Biochemist: What surface does this nanobody cover on its target, a pyrimidine reductase of riboflavin biosynthesis from the Terrabacteria group?

The target: MIEGMPDAGQKGQDRPGRPRVVAHNSSSVDGRVTLSPGMLLMTDERWPVYSGSAYADVKRRHDPQVILEGSGSFVTDDQTAGQFPPPTETAEVLRQHYLPDHIKALATKGWLVVPDSRGRVRWVYKQFPGPDWEGWHLLVLVAAATPLEYLSFLRREGIPYLLVGDQRVDLEAALKELGDRLNVQTVVSTGGGRLNGALLRAGLLDEIEIEVVPIAVGGTTTPALFTATDLPLDASPTPLRLLAVERRSRDRVLLRYHVAEPGL

The starting nanobody: DVQLQASGGGSVQAGGSLRLSCVASQNISLHQTVGWYRQVPGSQRERVALIGKDGTKLAGSVEGRFTISRDNAKNSIYLQMNNLKPEDSAVYYCRAFILMVYWGQGTQVTVSS

Structure prediction before any mutation:
């Protein structure tokens, strides 16, 4: 009853892969995603011209089951986060994945996934408004150190979460869980420079896709496409191979790079 | 969809005041940026006042005369306009952003000499 399997000598089969991860951003020619600290490039009144239905475009190009966003896109106050009511559940219960089948059924097209290790976002949407988000559902990534009152808030609101990591979200473990539990094949990250930096340093990017808009921003504190600690003296930068260059309307350029596999 | 309903426009003499209101159909507490723009026919829409992540920004031409605020409990954004000038005559639009841009329908402000 051999169903065309390779010989039995294969070593417990290939290691399970993780989803393919594409980082996609619009940026200035000098690699900025903001006009100044706290002012997103998307607040520019020219944004509709430059974005050109950015979410629709990346969904068409990559067919992702996950859009990954940083929590910074959803924290609007510079004050301390609002208080959450005390939990009624035990730590043992709260520090488990929360992904009920009836909530999974709501994500008919995909997931908006947001890491929030510190539990900062006071969510008011589980499904975001607008035609680009129909059939998409929020999923939060948390860690063991994430405050219990935040985890209790998520359960009370019916917001699913995956517990991945100790002090902060472990993005590699998160990607594996998304693949295993939700059959995610492709993730498009549209997060800011800190999330991009975390993905880059963890070696979790397969493609970097940049829509360059024809502006220069500058600034010593203006966030860049990739914000991460400086490379150690003995480290090499991540090599890329060009996949495509497309001139777009209004002097934009779409650049697509494959992230080369480590070790040649 | 988030719907934004702008109101409070009207006619006023120079030096007068108006308060614009913009009511959202959904909770706006997560909106990264909310604010007001204005447009004179035949011109581009220009920024008047924004509330962003790190506070407010006002156009230089309205600084000291206009104040923007929001009331998240009422899902509302306000523009208090004092010492109005004829140059302030325009259609005023409220705007909100969370993952995509939402505009109100506009409210006309007319300032006579």
């Amino acid at each position: 009853m051999i169903e065309g399997m390779p010989d039995a000598g294969q070593k417990g089969q290939d290691r399970p892969g993780r989803p393919r991860v594409v980082a996609h951003n619009s940026s200035s020619v000098d690699g900025r995603v903001t006009l100044s600290p706290g002012m997103l490039l998307m607040t520019d009144e020219r944004w509709p011209v430059y974005s050109g239905s950015a979410y629709a475009d990346v969904k068409r190009r990559h067919d992702p089951q996950v859009i990954l966003e940083g929590s910074g896109s959803f924290v609007t106050d510079d004050q301390t986060a609002g208080q959450f009511p005390p939990p009624t559940e035990t730590a043992e219960v709260l520090r488990q994945h929360y992904l009920p089948d009836h909530i999974k059924a709501l994500a008919t097209k995909g997931w908006l996934v947001v890491p929030d290790s510190r539990g900062r976002v006071r969510w008011v949407y589980k499904q975001f408004p607008g035609p680009d988000w129909e059939g998409w559902h929020l999923l939060v990534l948390v860690a063991a150190a994430t405050p219990l009152e935040y985890l209790s808030f998520l359960r009370r609101e019916g917001i699913p979460y995956l517990l991945v990591g100790d002090q902060r979200v472990d993005l590699e473990a998160a990607l594996k869980e998304l693949g295993d539990r939700l059959n995610v094949q492709t993730v498009v990250s549209t997060g800011g420079g800190r999330l991009n930096g975390a993905l880059l340093r963890a070696g979790l990017l397969d493609e970097i896709e940049i829509e360059v808009v024809p502006i220069a921003v500058g600034g010593t504190t203006t966030p860049a496409l990739f914000t991460a600690t400086d490379l150690p003296l003995d480290a090499s930068p991540t090599p890329l191979r060009l996949l495509a260059v497309e001139r777009r309307s209004r002097d934009r350029v779409l650049l697509r790079y494959h992230v080369a596999e480590p070790g040649l | 969809d988030v719907q934004l309903q702008a109101s409070g426009g009207g006619s006023v003499q120079a030096g007068g005041s108006l308060r614009l209101s913009c009511v959202a159909s959904q909770n706006i507490s997560l909106h990264q940026t909310v604010g007001w723009y204005r447009q004179v026919p035949g011109s581009q829409r220009e920024r008047v006042a924004l509330i962003g992540k790190d506070g407010t920004k006002l156009a230089g031409s309205v600084e000291g005369r206009f104040t923007i605020s929001r009331d998240n409990a009422k899902n509302s954004i306000y523009l208090q306009m004092n010492n109005l000038k004829p140059e302030d005559s325009a259609v005023y639009y409220c705007r909100a952003f969370i993952l995509m841009v939402y505009w109100g329908q506009g409210t006309q402000v007319t300032v006579s000499s």

Structural biologist: Mostly loops, with some helical residues, offering aromatic rings, acidic side chains and exposed backbone. All structures and changes in binding here are computed, not measured. Numbering runs sequentially along each chain, with no antibody scheme.

Biochemist: Binder N27, in CDR1, touches target V124 and hydrogen-bonds through its backbone to target Y125. F97, in CDR3, rests on target M42. What happens to affinity with N27G/F97D?

Structural biologist: Predicted affinity falls, and no reliable pose emerges. Glycine may loosen CDR1, or aspartate may be costly beside a nonpolar methionine; the pair doesn't separate these. The starting design remains the incumbent, the one the next mutant builds on.

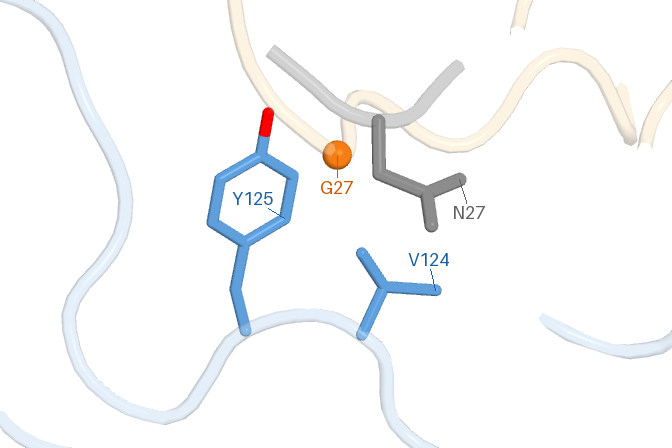
N27G beside target V124 and Y125, with the old side chain gray, the new one orange and target residues blue. Each close-up shows one of several predicted models, with close polar atoms joined by dashes; the text goes by what most predictions agree on, which may be fewer bonds.

Biochemist: Binder K57, in CDR2, hydrogen-bonds to target S36, and I98, in CDR3, lies against target Y125 and F128. Is binding enhanced by K57R/I98L?

Structural biologist: Yes, enhanced in the prediction. Both positions keep their partners, while R57 adds target M39 and L98 adds target F74. Binder D1 loses its hydrogen bond to the backbone of target G130. Leucine branches farther from the backbone than isoleucine and may fit the three rings better, though arginine could contribute too. Both edits carry forward.

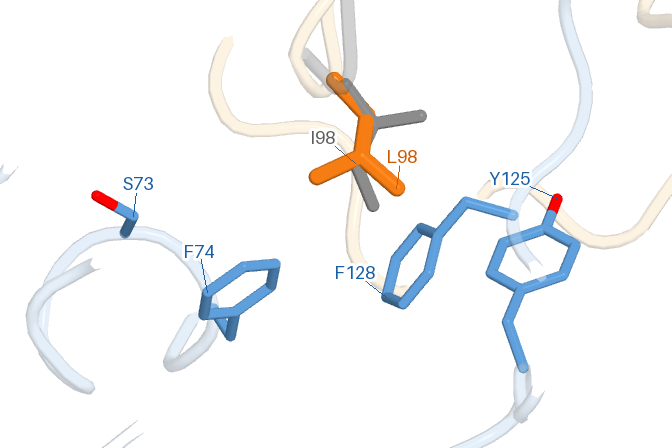
I98L among target S73, F74, Y125 and F128.

Biochemist: Binder L30, in CDR1, contacts target W123 and V124, while Y102, in CDR3, hydrogen-bonds to the backbone of target P129. Is binding lower or higher after L30T/Y102P?

Structural biologist: Much lower, as modelled, with no convincing placement of the nanobody. Threonine offers less nonpolar surface, and proline cannot donate a hydrogen bond and may distort the base of CDR3. Either could be responsible. The incumbent stays.

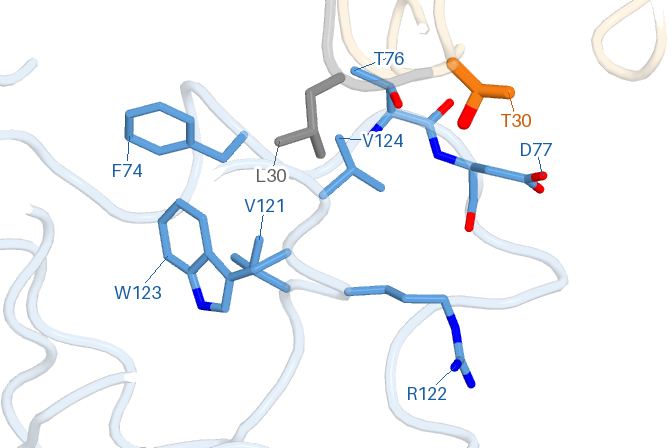
L30T laid onto the earlier design's pose, with target F74, T76, D77 and V121 through V124.

Biochemist: Binder T33, in CDR1, grazes target G38, and G52, in CDR2, has no consistent partner. Evaluate the effect of T33N/G52S on affinity.

Structural biologist: Computed affinity increases. N33 only brushes target G38 and L40, but S52 settles against that glycine, and binder Q32 gains a hydrogen bond to the backbone of target V75. Serine may fill a small gap or steady CDR2, although its share isn't isolated. This mutant becomes the incumbent.

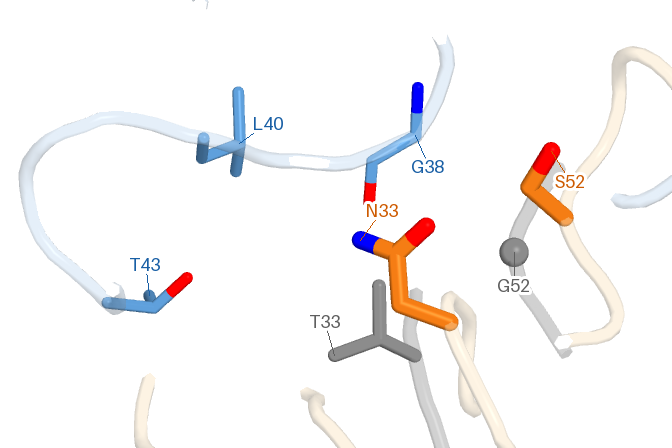
T33N/G52S near target G38, L40 and T43.

Biochemist: Binder Q32, in CDR1, now hydrogen-bonds to the backbone of target G72, S73 and V75, and L98 sits against target F74, Y125 and F128. Is Q32Y/L98Q a gain, a loss or neutral?

Structural biologist: A large predicted loss, without a trustworthy pose. The edits put a bulky ring where an amide meets backbone, and an amide where a hydrocarbon meets rings, so both plausibly mismatch their surroundings. Neither is kept.

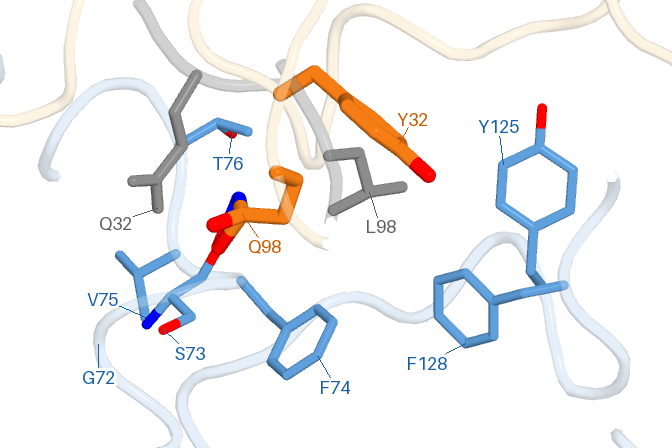
Q32Y/L98Q with target G72 through T76, Y125 and F128.

Biochemist: Binder G55, in CDR2, just reaches target D77, and V101, in CDR3, leans on target T43. What does G55R/V101D do to affinity?

Structural biologist: Modelled affinity falls sharply. R55 hydrogen-bonds to target S36 and the P37 backbone and touches target M39, but D101 has no stable contact. Among other shifts, binder R47 loses its salt bridge to target D44. Placing a carboxylate near the target's acidic D44 and E45 may outweigh the new bonds, or CDR2 may need its flexible glycine. The incumbent stands.

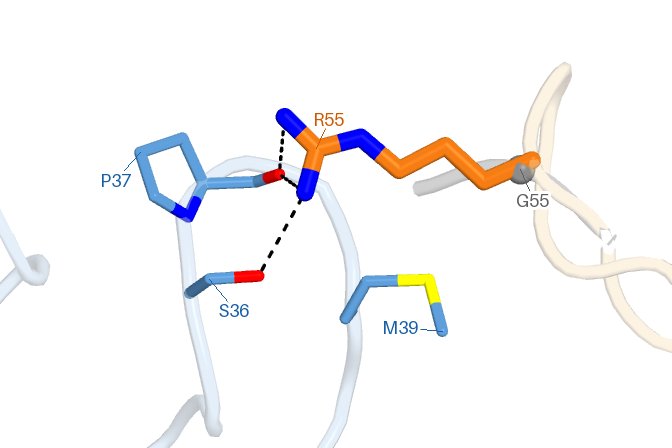
G55R with target S36, P37 and M39, the old binder laid onto the new pose.

Biochemist: Binder L30 still touches target W123 and V124. L99, in CDR3, nestles among target Y55, E69, F74, F128 and W133. Does L30V/L99N enhance binding?

Structural biologist: No, predicted binding is greatly diminished, and the pose is uncertain. Asparagine would give up water to enter a largely aromatic pocket, probably with little compensation, though the shorter valine may also cost something. Both edits are dropped.

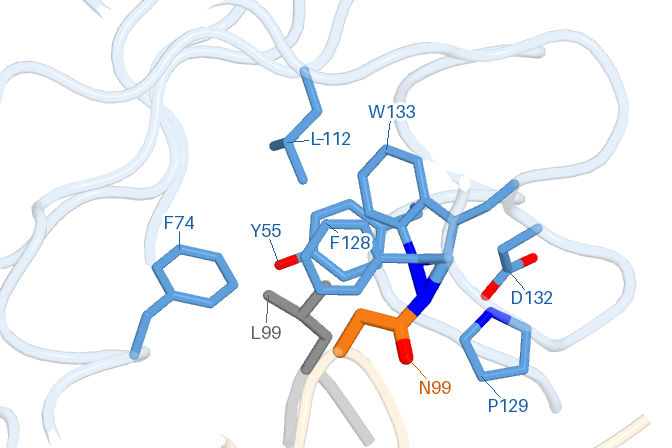
L99N among target Y55, F74, L112, F128 and W133.

Biochemist: Binder H31, in CDR1, skims target T76 and Y125, and F97 now rests on target T43. Is binding lower or higher after H31F/F97Y?

Structural biologist: Higher, by the prediction. F31 remains peripheral, while Y97 touches target L40 as well as T43. Binder L30 gains target F128, though binder Q26 and Q32 each lose a hydrogen bond. Tyrosine may help by keeping the ring and extending its reach, but the contacts don't settle the cause. This is the new incumbent.

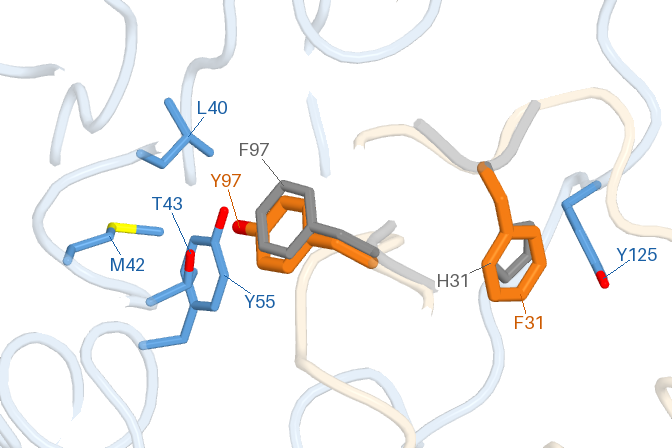
H31F/F97Y with target L40, M42, T43, Y55 and Y125.

Biochemist: In CDR2, L50 lies on target G38 and M39, and K53 on target T76. How do you assess the effect of L50W/K53R?

Structural biologist: No discernible effect on computed affinity. W50 merely grazes target M39, while R53 contacts target G72 and hydrogen-bonds to its backbone. Binder D54 gains a bond to the target's G38 backbone, but binder R57 loses those to target S36 and P37. The gains and losses may cancel, and the incumbent is unchanged.

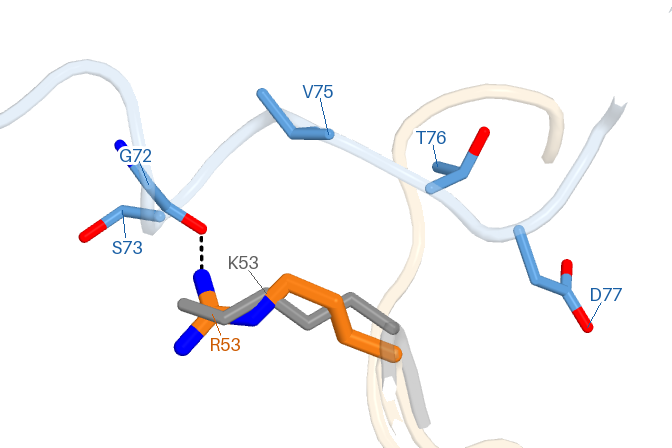
K53R near target G72, S73, V75, T76 and D77.

Biochemist: Binder L30 now contacts target W123, V124 and F128, and I51, in CDR2, brushes target D77. How would you label L30N/I51K: gain, loss or neutral?

Structural biologist: A predicted gain. N30 still touches target W123 and V124 and adds hydrogen bonds to the backbone of target R122, V124 and Y125. K51 forms a salt bridge with target D77. Binder S29 and K53 pick up contacts, while binder Q32 loses two hydrogen bonds. An amide facing exposed backbone and a positive charge facing an acid could each help. Both edits join the incumbent.

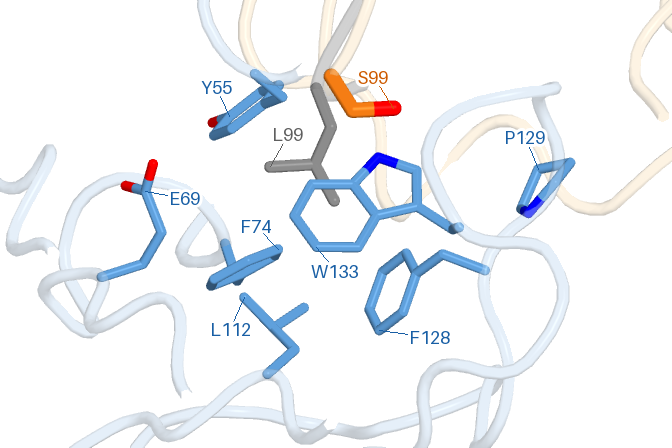
L99S laid onto the earlier design's pose, with target Y55, F74, F128 and W133.

Correction of order is needed here, so the full conversation should be read with L99S/Y102V preceding L30N/I51K.

Biochemist: Take that earlier mutant, made on the H31F/F97Y incumbent. Binder L99 touches target Y55, F74, F128 and W133, and Y102 bonds to the backbone of target P129. What happens to affinity with L99S/Y102V?

Structural biologist: Predicted affinity falls steeply, with no dependable pose. Serine probably leaves the pocket underfilled, and valine lacks tyrosine's hydroxyl. Neither is kept, so L30N/I51K is made on the same incumbent and replaces it.

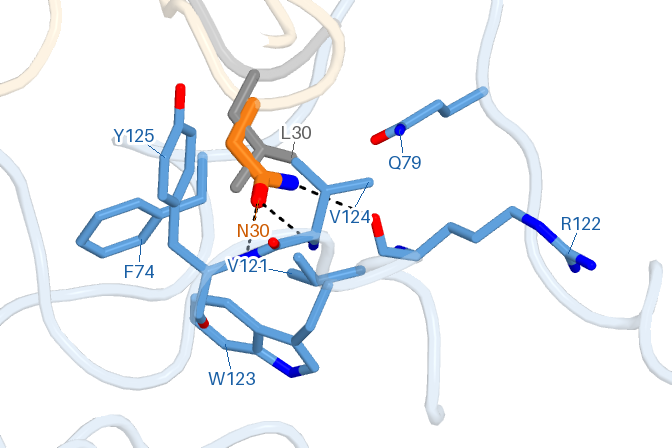
L30N with target F74, Q79 and V121 through Y125.

Biochemist: Binder S29, in CDR1, touches target V124, and L99 retains its four aromatic partners. Is binding enhanced by S29A/L99W?

Structural biologist: No, it is expected to be much diminished. W99 adds target E69 and L112, but A29 shifts to target T76 and D78, binder N27 loses target V124 and Y125, and binder V2 loses target P129. The larger ring may push the nanobody out of register. The incumbent holds.

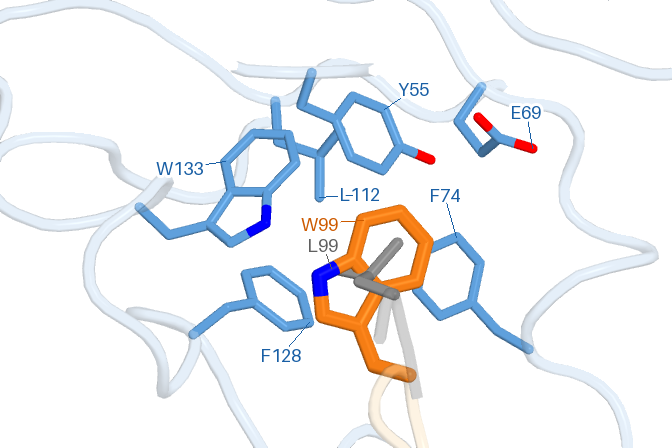
L99W among target Y55, E69, F74, L112, F128 and W133.

Biochemist: Binder R57 hydrogen-bonds to target S36, with L99 in the same pocket. Is binding lower or higher after R57Y/L99Q?

Structural biologist: Far lower in the prediction, and the pose changes. Y57 has no lasting contact, while Q99 bonds to the backbone of target F74, R122 and V124. That suggests the amide favors polar partners over the pocket, though losing arginine may matter too. Neither edit carries forward.

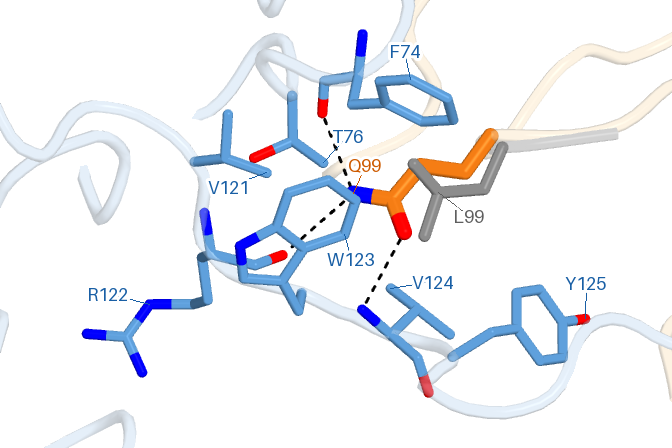
L99Q with target F74, T76 and V121 through Y125, the old binder laid onto the new pose.

Biochemist: Again binder S29 rests on target V124, and L99 on the four rings. Evaluate S29Q/L99V.

Structural biologist: Computed affinity decreases greatly. Q29 keeps target V124 and bonds to the backbone of target R122, but V99 reaches only target W133. Valine is nonpolar yet seems too short to span the pocket. The incumbent stays.

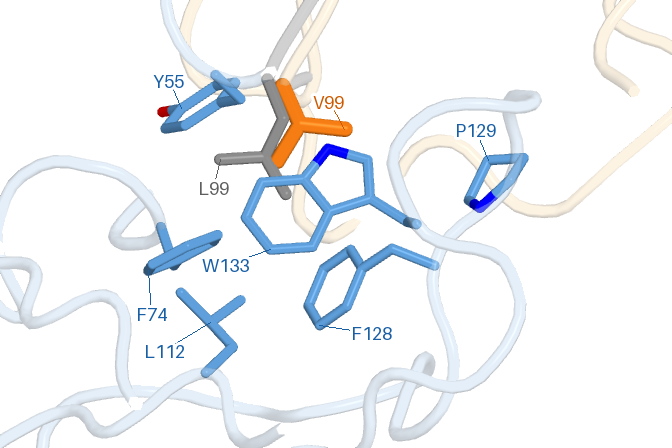
L99V among target Y55, F74, L112, F128, P129 and W133.

Biochemist: Which design comes out best?

Structural biologist: The one carrying L30N/H31F/T33N/I51K/G52S/K57R/F97Y/I98L. It is predicted to bind far better than the start, with a confidently modelled interface.

Its sequence: DVQLQASGGGSVQAGGSLRLSCVASQNISNFQNVGWYRQVPGSQRERVALKSKDGTRLAGSVEGRFTISRDNAKNSIYLQMNNLKPEDSAVYYCRAYLLMVYWGQGTQVTVSS

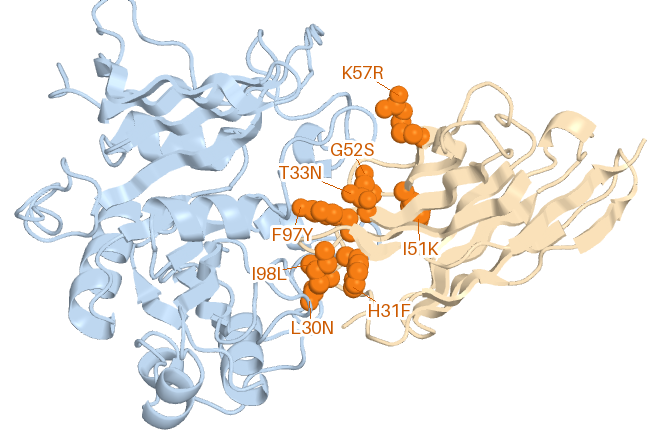
The final complex, with the target pale blue, the binder pale orange and side chains that differ from the start as orange spheres.

Biochemist: What does this target want from a binder?

Structural biologist: The predictions favor leucines at binder positions 98 and 99 against target Y55, F74, Y125, F128 and W133, with an aromatic residue at 97 and valine at 101 beside target T43. Around these, they favor polar partners: binder N30 along the target backbone from R122 to Y125, binder K51 opposite target D77, binder R57 at target S36, and binder R47 and R95 paired with target D44 and E45. A small serine at binder 52 suits target G38.

They disfavor polar, shorter or bulkier replacements at binder 99, where every mutant fares far worse. Acids at 97 or 101, glutamine at 98, tyrosine at 32 and replacing Y102 also look risky. Since all edits come in pairs, each preference at a single position remains an inference.